The target was a polyhydroxyalkanoate synthesis regulator from Candidatus Marinimicrobia, or possibly one domain of it. Its binding site was a largely hydrophobic surface formed by helices and bordered by charged residues.

Target sequence: MSDIIKKIFLAGLGAATLTREKAEDIIEELVKKGELSREEKPGVLNDLLKEADKRKEEARNFISEEVKKVLKTLNIATKEDLDSLEKRLKNHIKQKHGADKK

Starting minibinder, 86 residues: PNEKVPSLIEKVGEKIMELEENGKDEEVIEEVEELIEEMHEIVKNNDIDEDILYFALMVATMLIKILGGKSPIIVNFFKYLVNKLQ

Predicted structure:
Amino acid sequence: MSDIIKKIFLAGLGAATLTREKAEDIIEELVKKGELSREEKPGVLNDLLKEADKRKEEARNFISEEVKKVLKTLNIATKEDLDSLEKRLKNHIKQKHGADKK
Amino acid sequence: PNEKVPSLIEKVGEKIMELEENGKDEEVIEEVEELIEEMHEIVKNNDIDEDILYFALMVATMLIKILGGKSPIIVNFFKYLVNKLQ
Repeated sequence: MSDIIKKIFLAGLGAATLTREKAEDIIEELVKKGELSREEKPGVLNDLLKEADKRKEEARNFISEEVKKVLKTLNIATKEDLDSLEKRLKNHIKQKHGADKK
Repeated sequence: PNEKVPSLIEKVGEKIMELEENGKDEEVIEEVEELIEEMHEIVKNNDIDEDILYFALMVATMLIKILGGKSPIIVNFFKYLVNKLQ
């Protein structure tokens, strides 16, 4: 796994597990340690949640592209592939019964 | 369940790194399959956040790239997630 892929995965997973409550707890600890003023807390909270949403979106897009590659490589049936097979079977049955109704 | 699945995903990610670095050790593969089975049961029986499910899908995807689809356990979980997330 490349270092870039690892960073996107870990940041995205961390963001996906981040709740407002967890974010508030993290920020409160920084305030207690003196690393953040209490007045900065609401702005930092909003920025953290926005960044988490951005990271989740970036990771989702990356993951979707990787999944598509694996589906093509392994020729694993998807819902779309199953729908195509179903259509072919229905056409075969129509031929045998002469049922071209619709 | 919402905290258990991310923990399982992280553990699988660590095993993926072991497989890439050290090769396809059968003991590591068995450990991964146990983690995937546990995750699959949790996901089937619970309403897990869609964002978290994408990361479960990613680790399943990577395992298939490494193992070539030879593990029915991993392939079944991958297929389940693809169908669920479409």

The binder's third helix supplied most of the starting interface, laying nonpolar side chains along target F9, L13, I63, V67 and V70, with salt bridges at either end. Its first helix met the target's N-terminal region, and its fourth reached target L71. All structures and binding outcomes here were computed, and none was measured. Each step began from the working design, the best one found up to that point.

In the first step, E10N/M17F came out ahead in the prediction and became the working design. The phenylalanine kept methionine's contact with target K6 and also reached M1, while asparagine only brushed target L13, where glutamate had rested. The ring may have covered nearby hydrocarbon more fully, although neither substitution was tested alone.

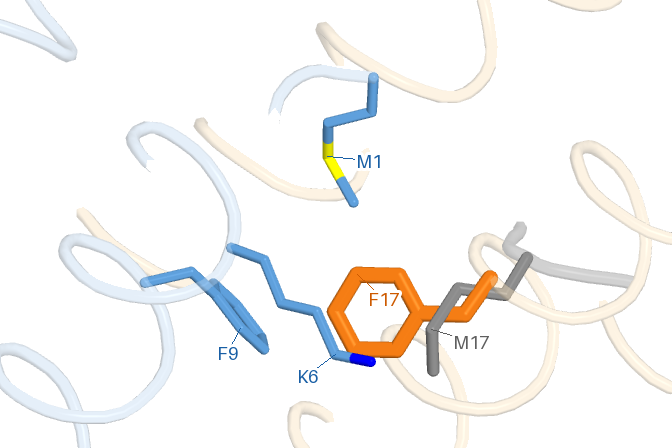
M17F beside target M1, K6 and F9, with the old side chain in gray, the new one in orange and target residues in blue. Dashes in these pictures mark polar contacts in a single prediction; the description keeps to bonds found in a majority of the models.

I9W/I16D came out far behind and was discarded. Binder I9 had nestled against target F9 and L13, and I16 had grazed target M1. The variant could not be placed reliably, so its contacts were unknown. A bulky tryptophan may have crowded the site, or aspartate, a poor helix former, may have unsettled the first helix.

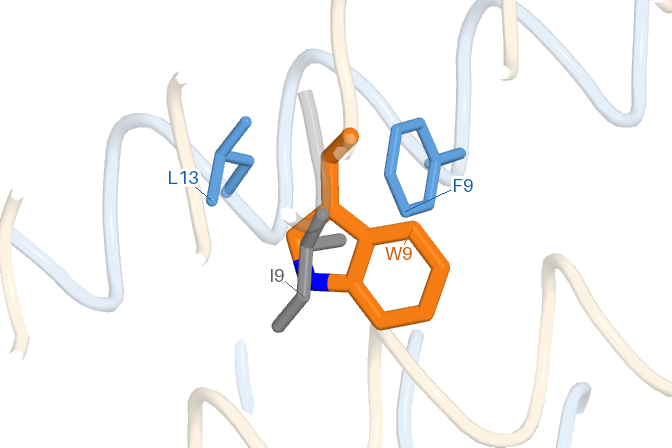
I9W with target F9 and L13.

The prediction put E20N/F78L behind the working design. Binder E20 had hydrogen-bonded to the backbone of target M1, a bond the shorter asparagine lacked. Binder F78 had spanned target V67, V70, L71, L74 and I76, whereas leucine only skimmed part of that patch. Either loss of reach could have mattered.

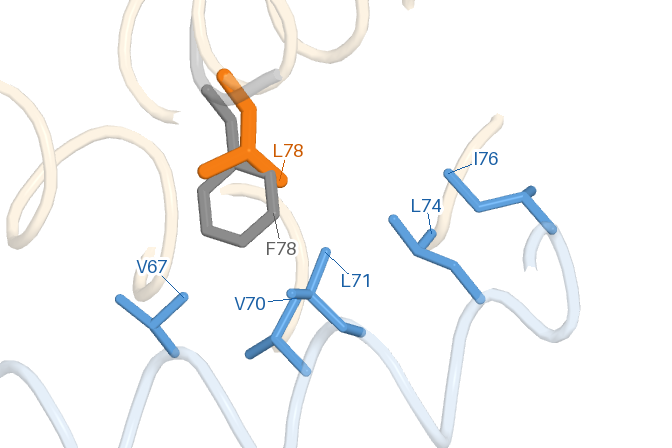
F78L with target V67, V70, L71, L74 and I76.

F17M/F55G also came out behind. Binder F55 had lain across target F9, G12, L13, A16, A59 and I63, where the small glycine and alanines presumably left room for a ring. With no side chain at 55, only faint contacts with target L13 and A16 remained, and the binder shifted. Methionine at 17 met target K6, F9 and L10, apparently without making up the loss.

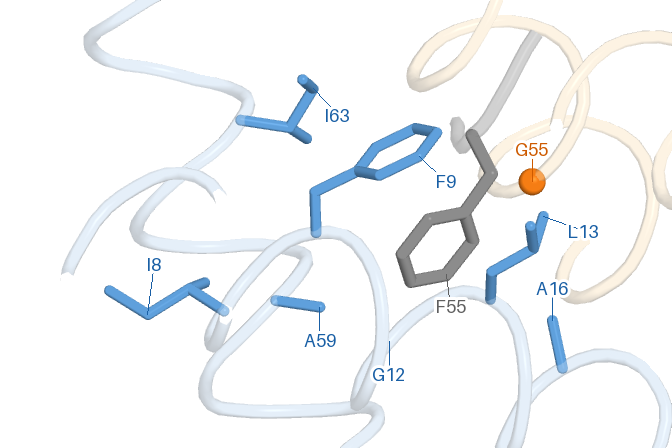
F55G amid target F9, G12, L13, A16, A59 and I63.

With F17A/F78L, the design fell behind in the prediction. Alanine lost the ring's contact with target M1 and scarcely reached K6, while leucine again made only light contact with target L71 and L74. Both variants carrying F78L had now trailed, which suggested that this broad patch suited the larger aromatic side chain.

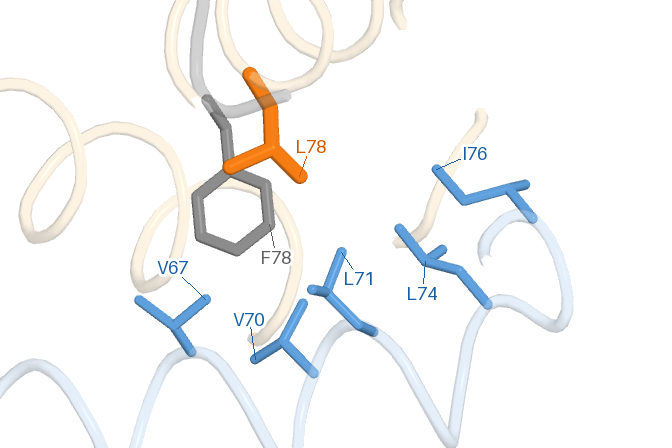
F78L beside target V67, V70, L71, L74 and I76.

P6I/L57F/V82I finished far behind. In the working design, binder P6 had rested on target T17, binder L57 had met target I63 and V67, and binder V82 had lightly touched target V67. Added bulk may have spoiled the fit, but there was no dependable model of the new complex to show where.

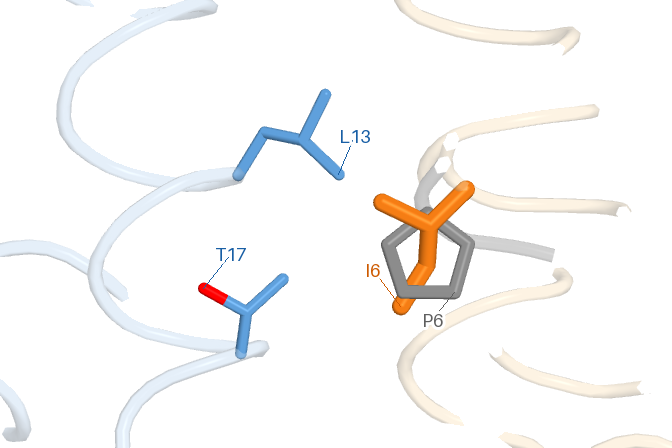
P6I with target L13 and T17.

Next, D51Q/K65R came out behind. Binder D51 had formed salt bridges with target K56 and R60, which neutral glutamine lost. Arginine preserved lysine's bridge to target E66 and its contact with V70, but brought positive charge close to target K69. Lost attraction and added repulsion were both plausible costs.

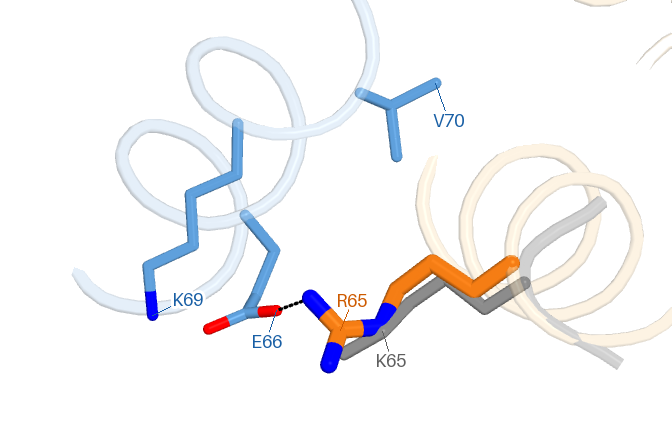
K65R with target E66, K69 and V70.

E3Y/L57M/I64L landed behind the working design. Tyrosine gave up glutamate's marginal contact with target K22, and methionine kept target V67 but lost I63. Leucine at 64 met target V70 and L74, as isoleucine had. The thinner packing at binder position 57 was the clearest change, though not a proven cause.

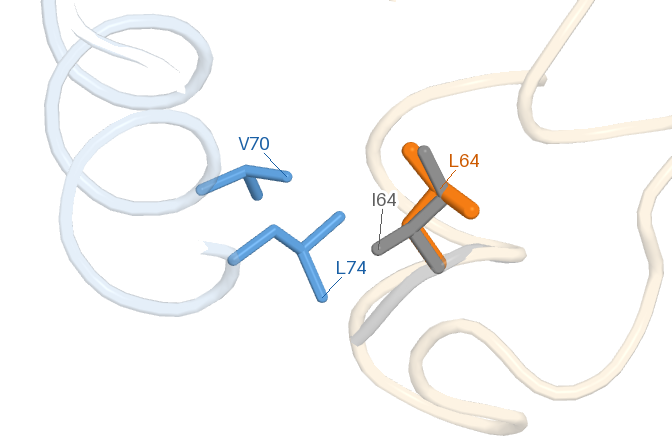
I64L with target V70 and L74, the old binder overlaid on the new pose.

The prediction placed E3A/K65I far behind. Binder E3 had been only loosely near target K22, but binder K65 had paired with target E66 while leaning on V70. No trustworthy arrangement emerged for the variant. Lysine offers both a hydrocarbon stem and a charged tip, and isoleucine's inability to form the salt bridge may have been costly.

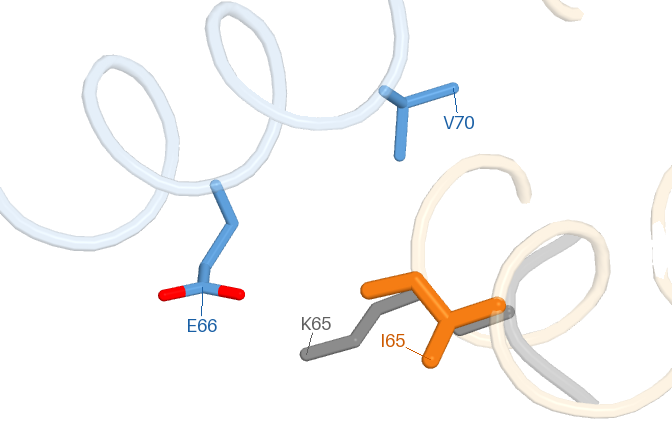
K65I with target E66 and V70.

E3P/N10K came out ahead, and both substitutions were carried forward. Proline had no lasting contact with the target, where glutamate had grazed K22. Lysine brushed target F9 and L13 in place of asparagine's L10 and L13, and elsewhere binder I52 settled against target A16. These small changes did not clearly explain the gain.

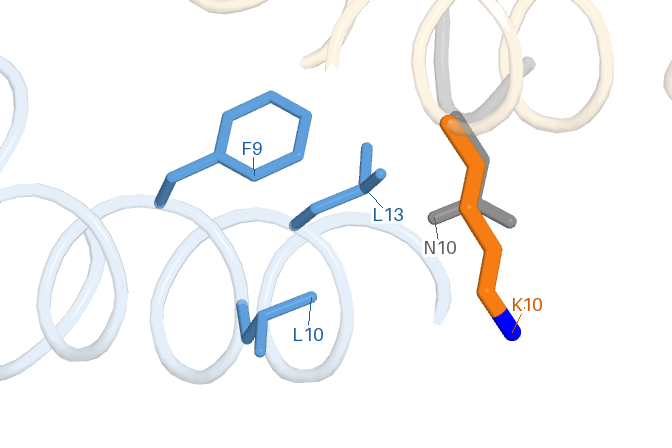
N10K with target F9, L10 and L13.

Against this new working design, M58A/V75I came out far behind. Binder M58 had reached target F9, F62 and I63, linking the two helical stretches of the site. Alanine lost target F62, and binder L57 slipped off target I63. Isoleucine added a contact with target L74 that valine had lacked, so the shortened side chain at 58 seemed the likelier cause.

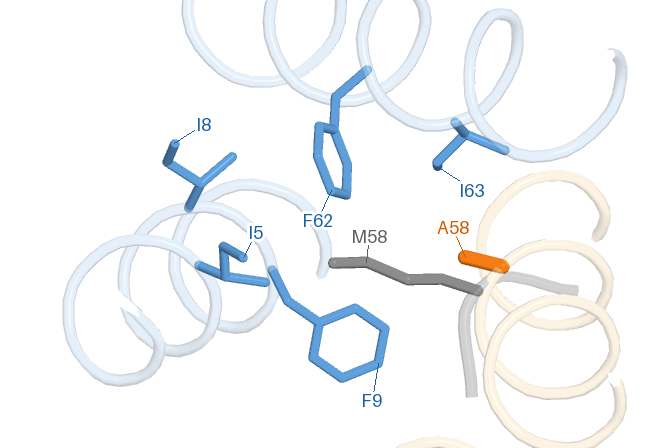
M58A among target I5, I8, F9, F62 and I63.

F17W/L57K/M62Q ended up behind in the prediction. Tryptophan extended the contact at 17 from target K6 to M1, F9 and L10 as well. However, lysine at 57 lost target I63, glutamine at 62 traded target I5 for M1, and binder T61 lost target V67. Placing polar groups along the hydrophobic face may have outweighed any benefit from the larger ring.

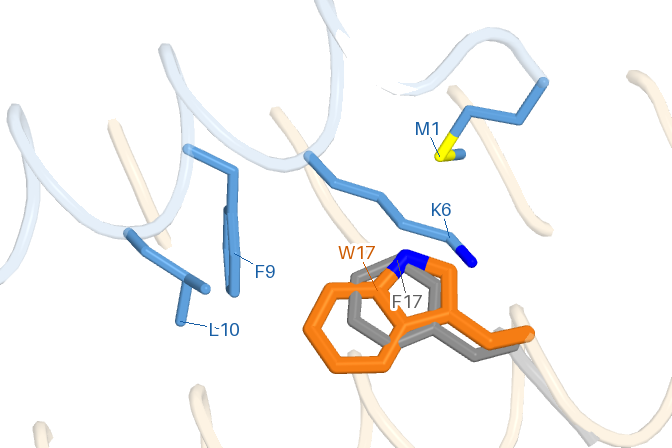
F17W with target M1, K6, F9 and L10.

Y54R/M58I fell far behind. Binder Y54 had lain against target R60 and I63, while arginine retained only R60, a residue of like charge. Isoleucine at 58 lost target F62, as alanine had, and binder L57 again lost target I63. A shorter, branched side chain apparently could not match methionine's reach, though Y54R may have shared the blame.

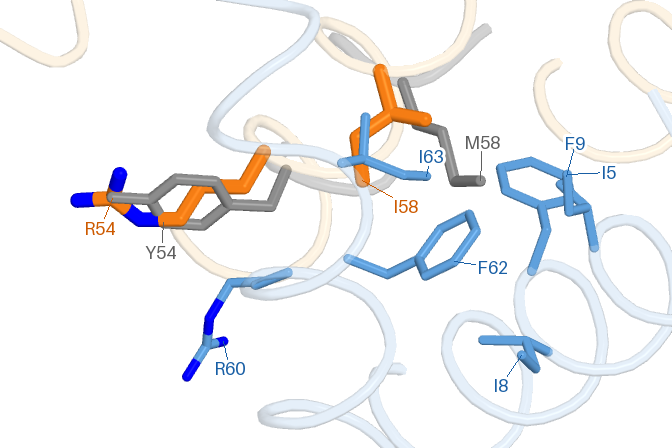
M58I and Y54R with target F9, R60, F62 and I63.

P6A/E14L/M62L came out ahead and became the working design. Alanine touched target T17 more lightly than proline had, leucine at 62 eased away from target I5, and binder I52 lost target A16. Position 14 had no consistent target contact before or after. The contacts did not explain the improvement, but alanine favors helices far more than proline does and may have steadied the binder's fold.

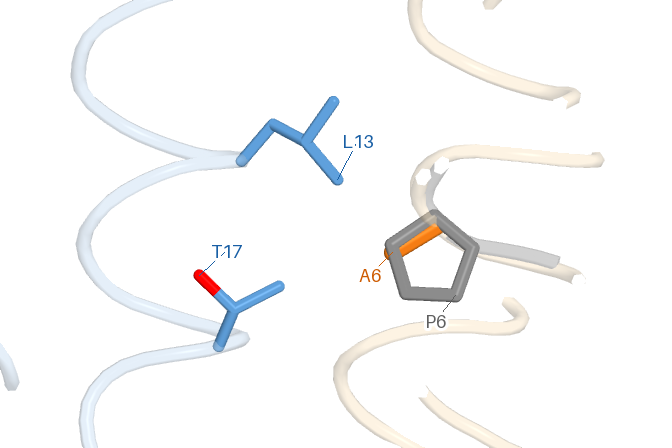
P6A with target L13 and T17.

For E50D/L57F, the prediction came out behind. Aspartate lost glutamate's glancing contact with target R60, while phenylalanine met target I63 and V67 just as leucine had. Binder F55 even gained target F9, so the contacts offered little explanation. Both variants containing L57F had trailed, hinting that a ring fitted less well there.

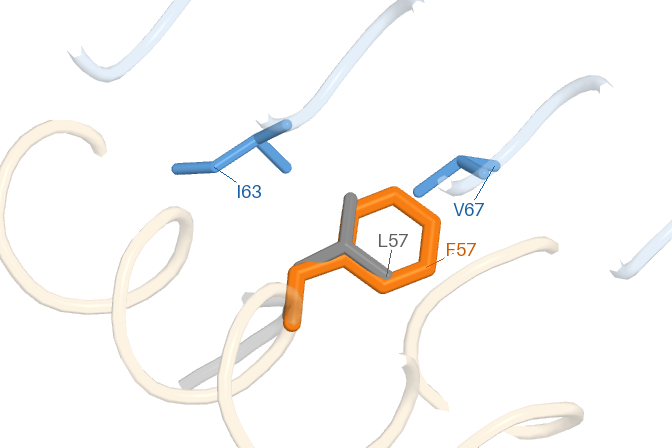
L57F with target I63 and V67.

P3E/M58L came out far behind and was set aside. Glutamate formed a salt bridge with target K22 that proline could not, but binder E21 lost its bridge to target K6. Leucine at 58 kept target F62 and I63 and lost F9, although binder D51, Y54 and F55 gained contacts. Since earlier working designs had tolerated E3, M58L was the stronger suspect.

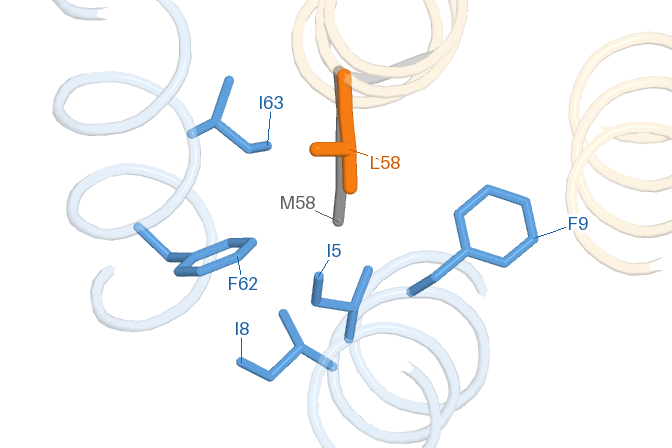
M58L among target I5, I8, F9, F62 and I63.

The best design overall carried E3P/P6A/E10K/E14L/M17F/M62L. It came out far ahead of the start in the prediction, with a confidently modelled interface.

Final sequence: PNPKVASLIKKVGLKIFELEENGKDEEVIEEVEELIEEMHEIVKNNDIDEDILYFALMVATLLIKILGGKSPIIVNFFKYLVNKLQ

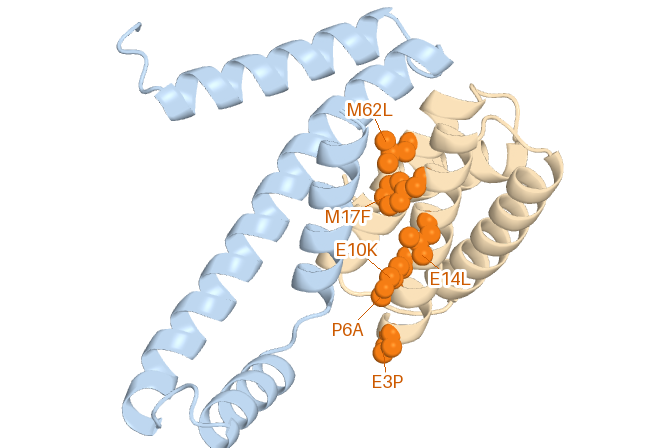
The whole final complex, with the target in pale blue, the binder in pale orange and side chains that differ from the start as orange spheres.

For this target, the predictions favored preserving the hydrophobic face of the binder's third and fourth helices, although substitutions always came in groups, so each preference is an inference. Binder position 58 appeared to need long, flexible methionine, the only residue tried there that reached both target F9 and F62. Phenylalanine suited binder position 55, over target G12 and A16, and position 78, over target V67, V70, L71 and L74. Aliphatic side chains at binder I9, L57 and I64 extended this surface, with the rings of F17 and Y54 alongside.

Around that core, the predictions favored complementary charges: binder D51 facing target K56 and R60, binder K65 facing target E66, and binder E21 facing target K6. Designs fell behind when they shrank the central side chains, removed the charges at 51 or 65, or put bulky rings at 9 or 57 or a charge at 57. The gains came from substitutions mostly in the first helix, with the central anchors left in place.